An arginine at the end of a helix, flanked by exposed leucine and phenylalanine side chains, marks the site studied here on an antibiotic biosynthesis monooxygenase from Bacteroidales. A 90-residue minibinder covers the site mainly with its second helix, while its first helix reaches toward the arginine. All structures and binding outcomes are computed rather than measured.

Target sequence: MVRLNVSLITETEENAKKLEEVATELVAFSLRDKGCIDYDLYRSKTNNDRFLIIETWNSEEDLKAHSESDHFKRLVPEMEKLSKMTLEKFNF

Starting binder: SREETLAMIEIVKAEIRAQPQRYVDAEAALADKLRRAQNGEDEEEELTEEQKEEKKAHVRIMHQLRMIKLPKMLRAFQIVLARLEAKAAQ

Computed backbone of the complex, before any changes:
Amino acid sequence: MVRLNVSLITETEENAKKLEEVATELVAFSLRDKGCIDYDLYRSKTNNDRFLIIETWNSEEDLKAHSESDHFKRLVPEMEKLSKMTLEKFNF
Amino acid sequence: SREETLAMIEIVKAEIRAQPQRYVDAEAALADKLRRAQNGEDEEEELTEEQKEEKKAHVRIMHQLRMIKLPKMLRAFQIVLARLEAKAAQ
């Protein structure tokens, strides 16, 4: 299985609100992707600028297919404009 | 689009309503497959008791995962729809 922790840090509350909109749509479609075990968006209660997306995938192949999906290609570039994104990937 | 989001909401609602029966059907299909293999029907090799229990557990776990994911999916699409409708009202 593959776990991704995606950290997203925003500079303004305006960007945070837009990020929440875009990322919520990404969650909705990604939950339907083949091999998606779980996918959700979190906002930190102790650092209001920080969001986290936690993704669990059945395989590397399924994660790759997700990254090639229409919703990924449409929505992730917008999230990159709105935040500083960093990723941690774990195999297990 | 609003129309695509509305369509997805109705699809997910139908999937939620169907999930209990989908689980019953999956259990029945596995039970029939195991019965046929035990009786020497089909070309399938008979499984150990441990392998049979692993397959039964897999069906249950997949059902439990869908019971969690489907409501989350529905709520996420509903949030998307509400935001599209709020923007259209401006």
């Amino acid at each position: 299985m593959v776990r991704l922790n995606v950290s997203l840090i925003t500079e303004t509350e305006e960007n945070a609100k837009k990020l929440e909109e875009v990322a919520t749509e990404l969650v909705a479609f990604s939950l339907r992707d083949k091999g998606c075990i779980d996918y959700d968006l979190y906002r930190s209660k102790t650092n209001n600028d920080r969001f986290l997306i936690i993704e669990t995938w059945n395989s590397e192949e399924d994660l790759k297919a997700h990254s090639e999906s229409d919703h990924f290609k449409r929505l992730v570039p917008e999230m990159e404009k709105l935040s500083k994104m960093t990723l941690e990937k774990f195999n297990f | 689009s609003r129309e695509e989001t509305l369509a997805m909401i109705e699809i997910v609602k139908a999937e939620i309503r169907a999930q209990p029966q989908r689980y019953v059907d999956a259990e029945a299909a596995l039970a029939d497959k195991l019965r046929r293999a035990q009786n020497g029907e089909d070309e399938e090799e008979e499984l150990t008791e441990e392998q049979k229990e692993e397959k039964k557990a897999h069906v249950r776990i997949m059902h439990q995962l869908r019971m969690i994911k489907l409501p989350k999916m529905l709520r996420a699409f509903q949030i998307v729809l509400a935001r599209l409708e709020a923007k259209a009202a401006q």

Each candidate adds substitutions to the best design so far and is compared with it. Residues belong to the binder unless marked as the target's.

## Candidate 1: K69F

Once K69F is in the sequence, predicted affinity is far lower. K69, on the second helix, lies against target L31 and hydrogen-bonds to the backbone of target L31 and C36. Phenylalanine cannot donate these bonds, which may explain why no reliable complex emerges.

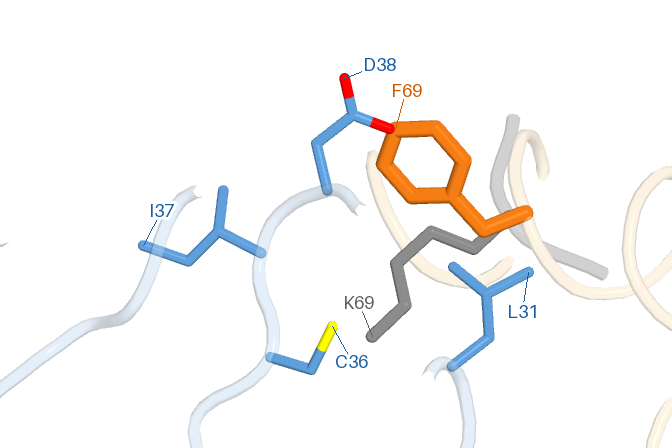
K69F is shown with the old side chain in gray, the new one in orange, and target L31, C36, I37 and D38 in blue. Throughout, dashed lines are the polar contacts of just the one model drawn; a bond that most other predictions lack is treated as absent in the text.

## Candidate 2: M73R+F77M

Modelled binding drops sharply with M73R+F77M. Mid-interface, M73 covers target L31 and R32, and F77 covers target A28 and F29. The variant cannot be placed reliably, perhaps because this largely hydrophobic patch gains a charge and loses a ring at once.

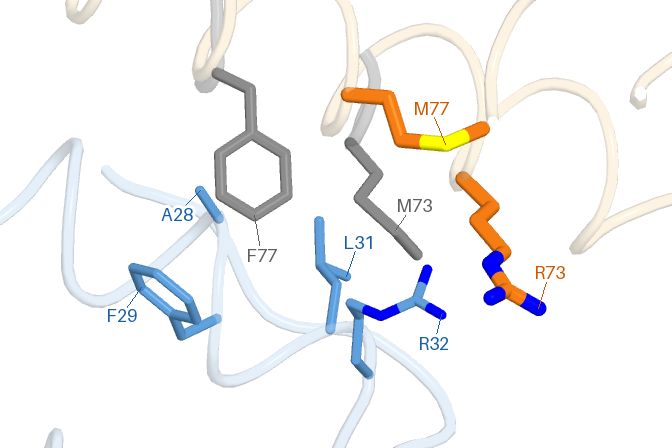
M73R+F77M is overlaid on the earlier pose beside target A28, F29, L31 and R32.

## Candidate 3: E15D+M73R

E15D+M73R renders the binder less potent in the prediction. On the first helix, the shorter D15 loses E15's salt bridge to target R32, and M8 also leaves that arginine. R73 hydrogen-bonds to the backbone of target A28, but gives up target L31 and brings a probably unfavorable positive charge near target R32.

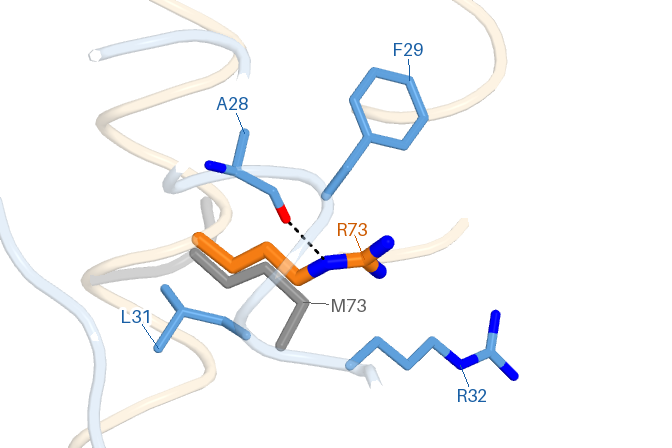
M73R is shown with target A28, F29, L31 and R32.

## Candidate 4: I79L+R83T

I79L+R83T reads as a gain in predicted affinity, and both substitutions are carried forward. L79 rests on target T24 as isoleucine did. T83 keeps contact with target E21 but gives up the arginine's salt bridge and backbone hydrogen bond to target E20. These contacts do not explain the gain.

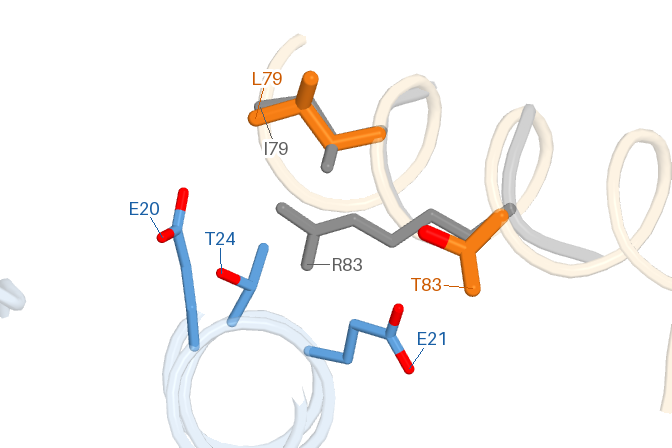
I79L+R83T is shown with target E20, E21 and T24.

## Candidate 5: V12A+M73P

With V12A+M73P in place, computed affinity is lower. A12 loses a marginal contact with target R32, while P73 still meets target L31 and R32. Other contacts shift, and L65 leaves target I37. Proline may distort the second helix, though its effect is not isolated.

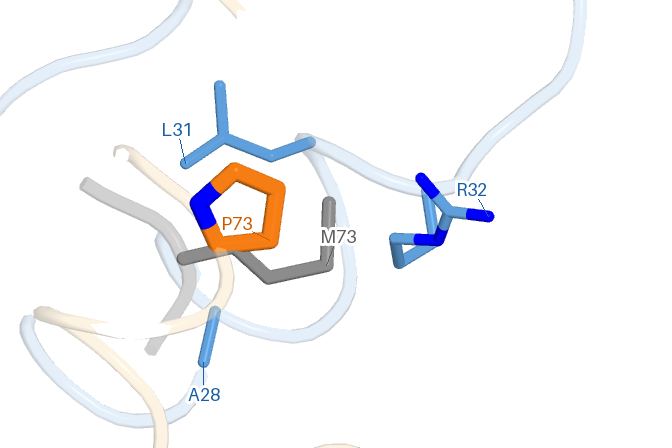
M73P is shown with target A28, L31 and R32.

## Candidate 6: F77L

Predicted binding rises with F77L, which is carried forward. Leucine touches only target A28, whereas the ring also reached target F29 and R32. Elsewhere, I11 gains target F29, M62 gains target M1, and E15 replaces M8 against target R32. The benefit may come from this wider repacking.

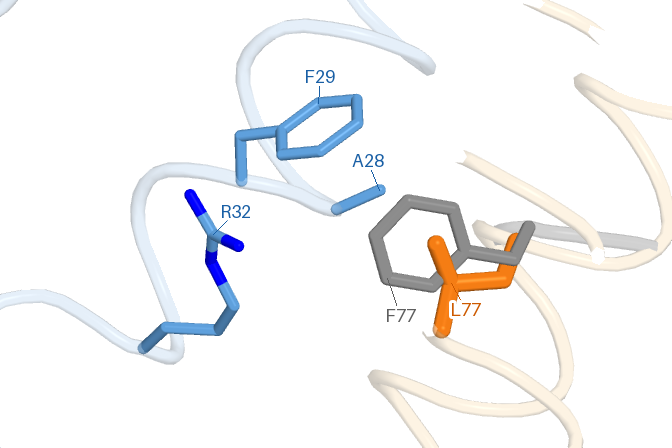
F77L is shown with target A28, F29 and R32.

## Candidate 7: A76F+L79Q

A76F+L79Q makes the binder far less potent in the model, leaving no dependable bound arrangement. A76 sits against target A28, where a ring probably has no room. Glutamine also puts a polar group where L79 met target T24, so either change could contribute.

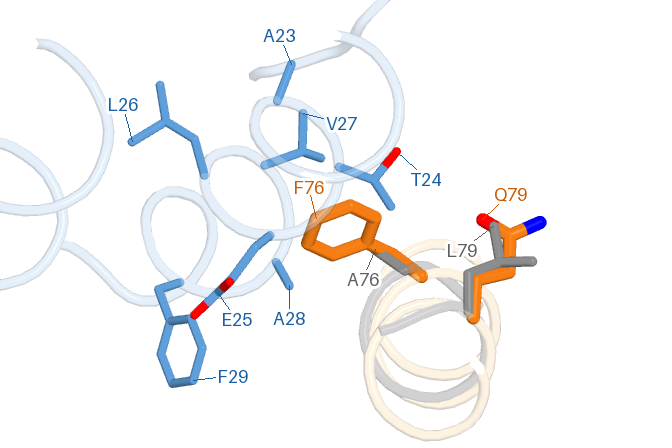
A76F+L79Q is overlaid on the earlier pose along target A23 to F29.

## Candidate 8: R22D+K87R

The prediction for R22D+K87R is no real difference in affinity, and the pair is not kept. D22 and R87 turn glancing contacts into salt bridges with target R32 and E21, respectively. Such peripheral pairs may gain little over their interactions with water.

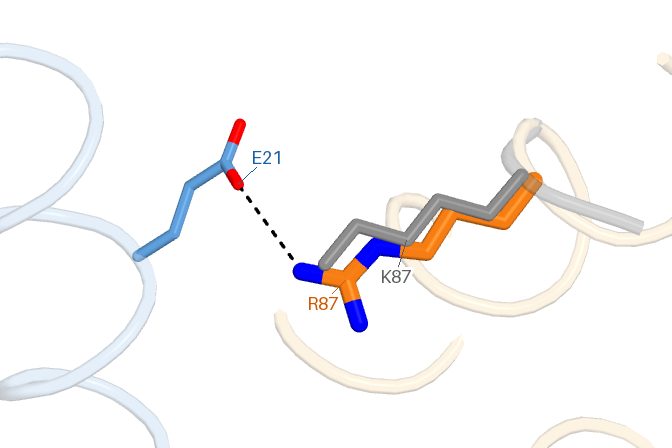
K87R is shown with target E21.

## Candidate 9: A76E+K87H

Once A76E+K87H is introduced, expected affinity is far lower, and the binder has no reliable placement. K87 only grazed target E21, so the likelier cause is a larger, charged residue in the close fit between A76 and target A28.

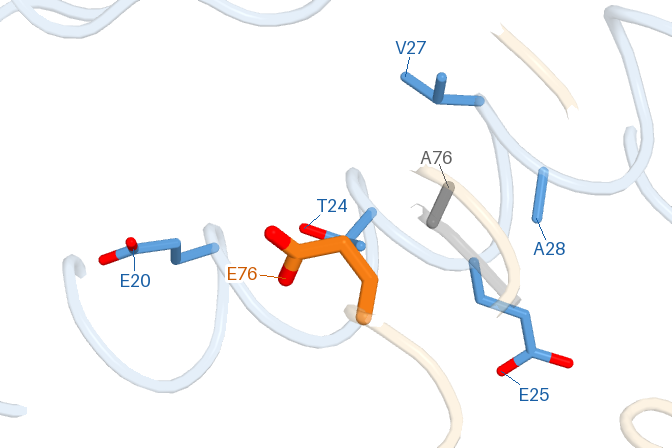
A76E is overlaid on the earlier pose near target T24, E25, V27 and A28.

## Candidate 10: L65M+K69L

Computed binding drops with L65M+K69L. M65 retains the contact with target I37, and L69 lies against target L31, C36 and I37. However, the lysine's backbone hydrogen bonds disappear, as does the salt bridge from K72 to target D40. Nonpolar contact apparently does not replace them.

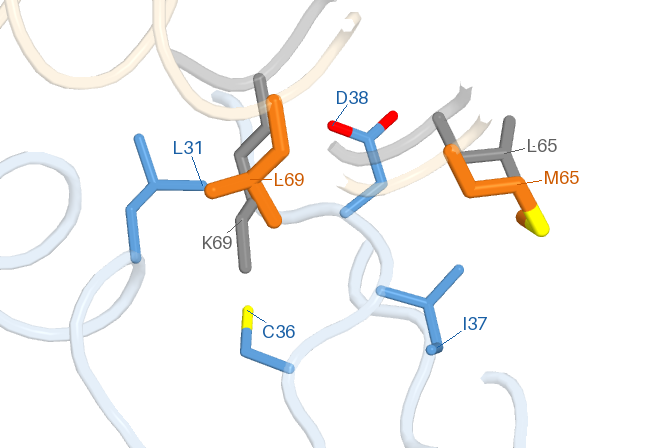
L65M+K69L is shown with target L31, C36, I37 and D38.

## Candidate 11: K69A

K69A leaves the binder far less potent in the prediction. Alanine only brushes target L31 and I37 and makes neither backbone hydrogen bond, while I11 loses target F29. Since small, aliphatic and aromatic replacements all fare poorly, lysine's reach and charged tip probably both matter.

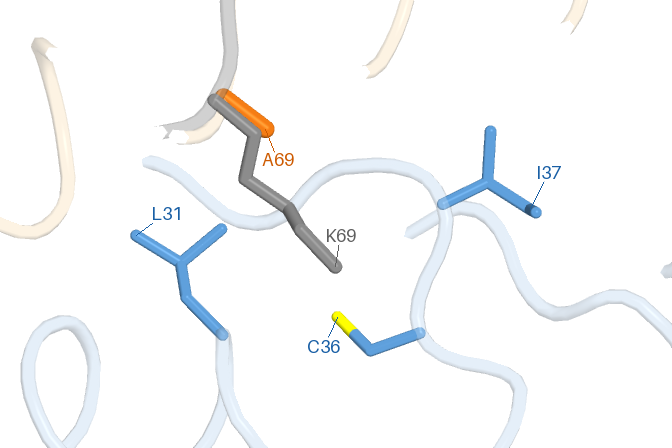
K69A is shown with target L31, C36 and I37.

## Candidate 12: V80I+T83R

V80I+T83R reads as a loss in modelled affinity. I80 meets target T24 and E25 as valine did, and R83 regains a salt bridge with target E20. The contacts offer no clear cause, although isoleucine's extra carbon may crowd the target helix.

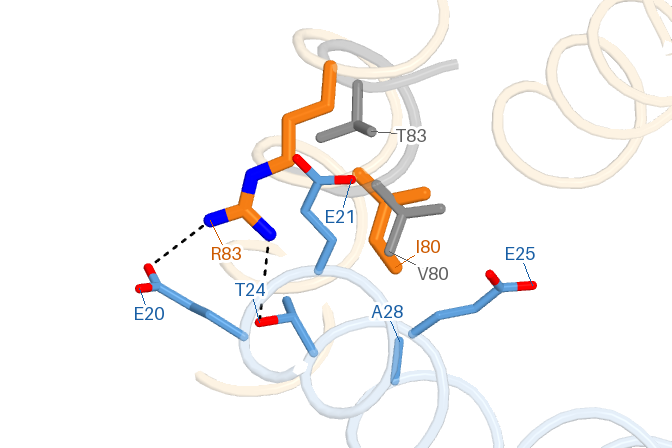
V80I+T83R is shown with target E20, E21, T24 and E25.

## Candidate 13: T83R+E85L

With T83R+E85L in the sequence, predicted affinity is about unchanged, and neither substitution is kept. R83 adds a salt bridge to target E21, while position 85 stays clear of the target. Arginine's apparent tolerance here points to V80I as the cause of the preceding loss.

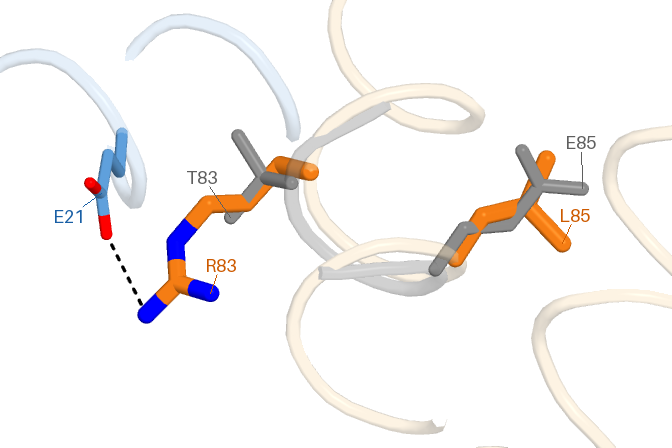
T83R+E85L is shown with target E21.

## Candidate 14: E15N

Modelled binding stays roughly level with E15N, so the best design so far is unchanged. A hydrogen bond to target R32 replaces the glutamate's salt bridge and packing, suggesting that a neutral polar partner is enough here.

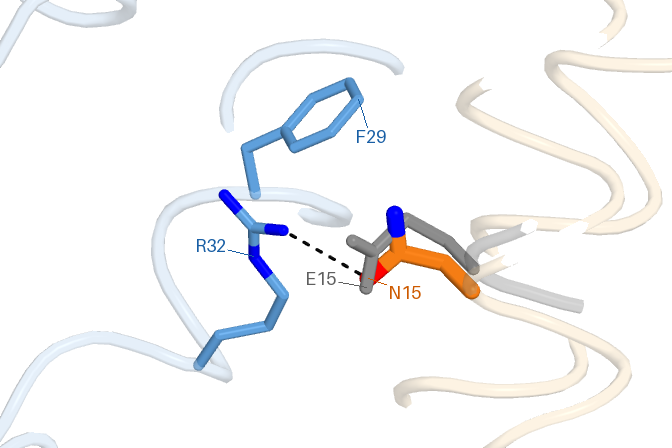
E15N is shown with target F29 and R32.

## Candidate 15: K69G+K72Y

K69G+K72Y renders the binder far less potent by computation, with no trustworthy complex. Glycine removes K69's bonds to the target backbone and may loosen the helix. Tyrosine cannot reproduce K72's salt bridges with target D38 and D40.

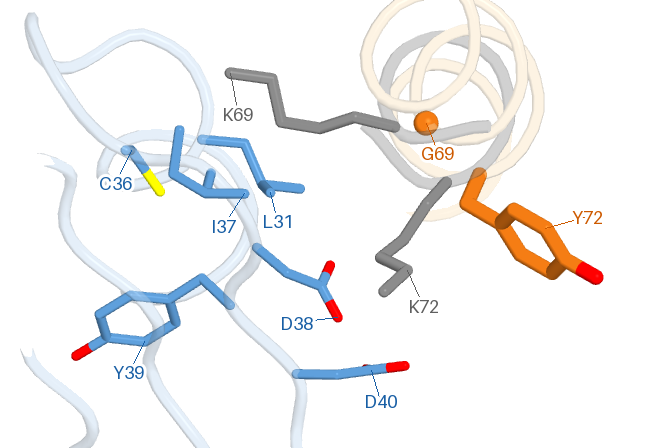
K69G+K72Y is overlaid on the earlier pose beside target L31, C36, D38 and D40.

## Candidate 16: K72E

The prediction for K72E is a large loss in affinity, again without a reliable placement. The substitution reverses the charge facing D38 and D40 on the target's strand, probably turning two salt bridges into repulsion.

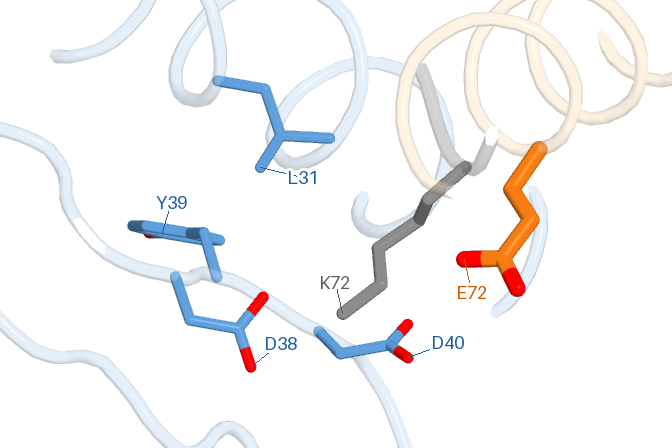
K72E is overlaid on the earlier pose beside target L31, D38, Y39 and D40.

## Candidate 17: E15N+L77F

Once E15N+L77F is in place, predicted affinity is higher, and both substitutions are carried forward. N15 hydrogen-bonds to target R32, and the restored ring extends beyond target A28 to target F29 and R32. The gain comes despite R22 approaching the like charge of target R32. Because E15N alone changes little and leucine is preferred alongside E15, the better residue at position 77 seems to depend on position 15.

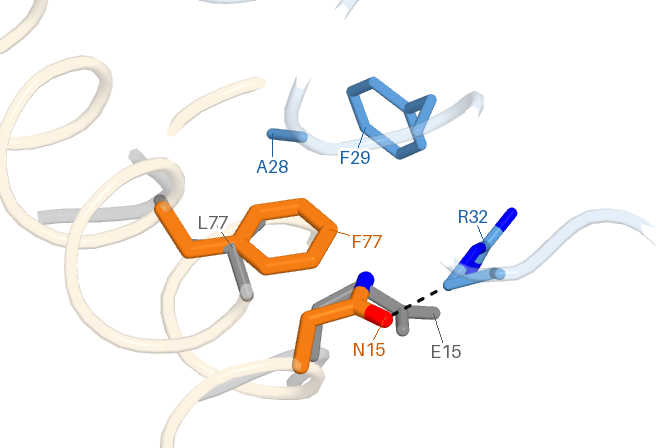
E15N+L77F is shown with target A28, F29 and R32.

## Candidate 18: V80I

Computed binding drops sharply with V80I alone. Both side chains contact target T24 and E25, so a change of partners does not explain the loss. As in candidate 12, the space may suit valine but be too tight for isoleucine.

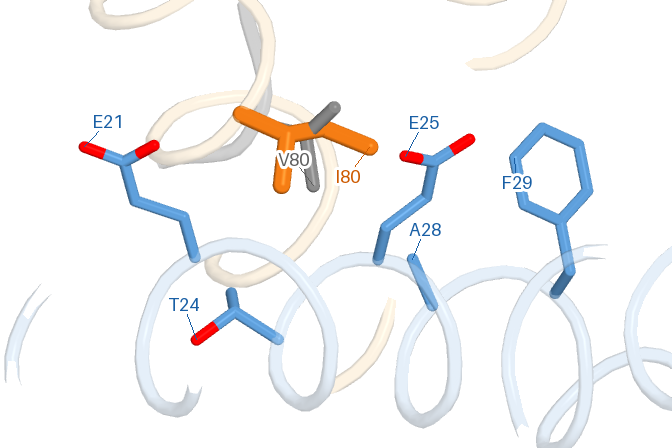
V80I is shown with target E21, T24, E25 and A28.

## Candidate 19: Q64K+K87R

Q64K+K87R makes the binder neither clearly more nor less potent in the prediction, and is not kept. Position 64 has no stable target contact before or after. R87 again forms a salt bridge with target E21 without evident benefit.

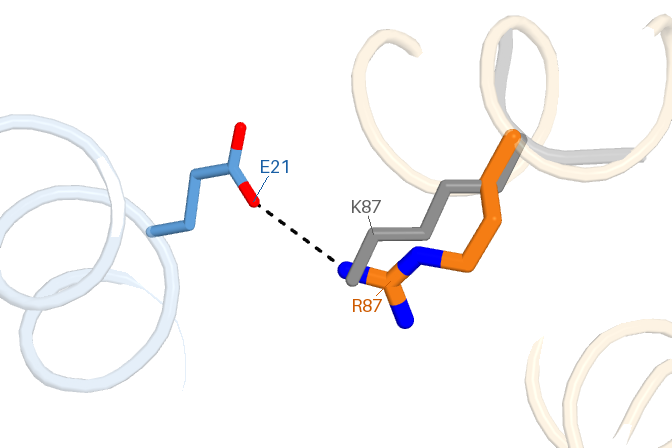
K87R is shown with target E21.

## Final design and the target's preferences

The best design overall is candidate 17, predicted to bind far better than the start. It carries E15N+I79L+R83T, with position 77 back to phenylalanine.

Final binder: SREETLAMIEIVKANIRAQPQRYVDAEAALADKLRRAQNGEDEEEELTEEQKEEKKAHVRIMHQLRMIKLPKMLRAFQLVLATLEAKAAQ

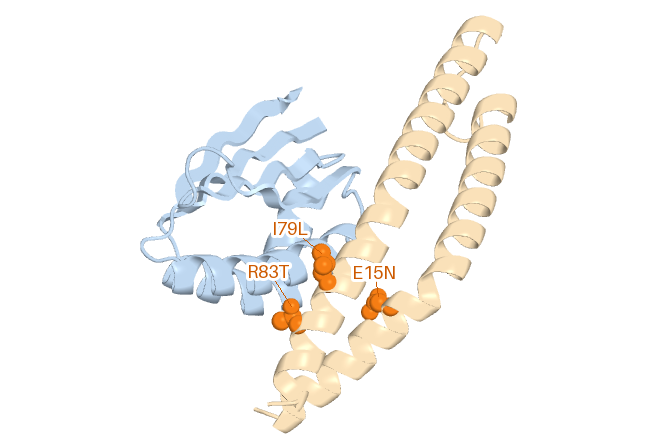
The final complex shows the target in pale blue and the binder in pale orange, with side chains that differ from the start as orange spheres.

The predictions favor two lysines on the second helix: K69 to hydrogen-bond with the backbone of target L31 and C36, and K72 to pair with target D38 and D40. Beside them, they favor a closely fitted nonpolar face, with M73 over target L31 and R32, a small A76 against target A28, and L79 and V80 around target T24. Position 77 suits a hydrophobic side chain, with phenylalanine preferred when N15 provides a neutral hydrogen bond to target R32.

The predictions disfavor replacing either lysine or enlarging V80 to isoleucine. Arginine or proline at position 73 and bulk or charge at position 76 also appear best avoided, although these occur only in paired substitutions. Extra salt bridges at the rim, from positions 22, 83 and 87, bring no evident gain in predicted binding.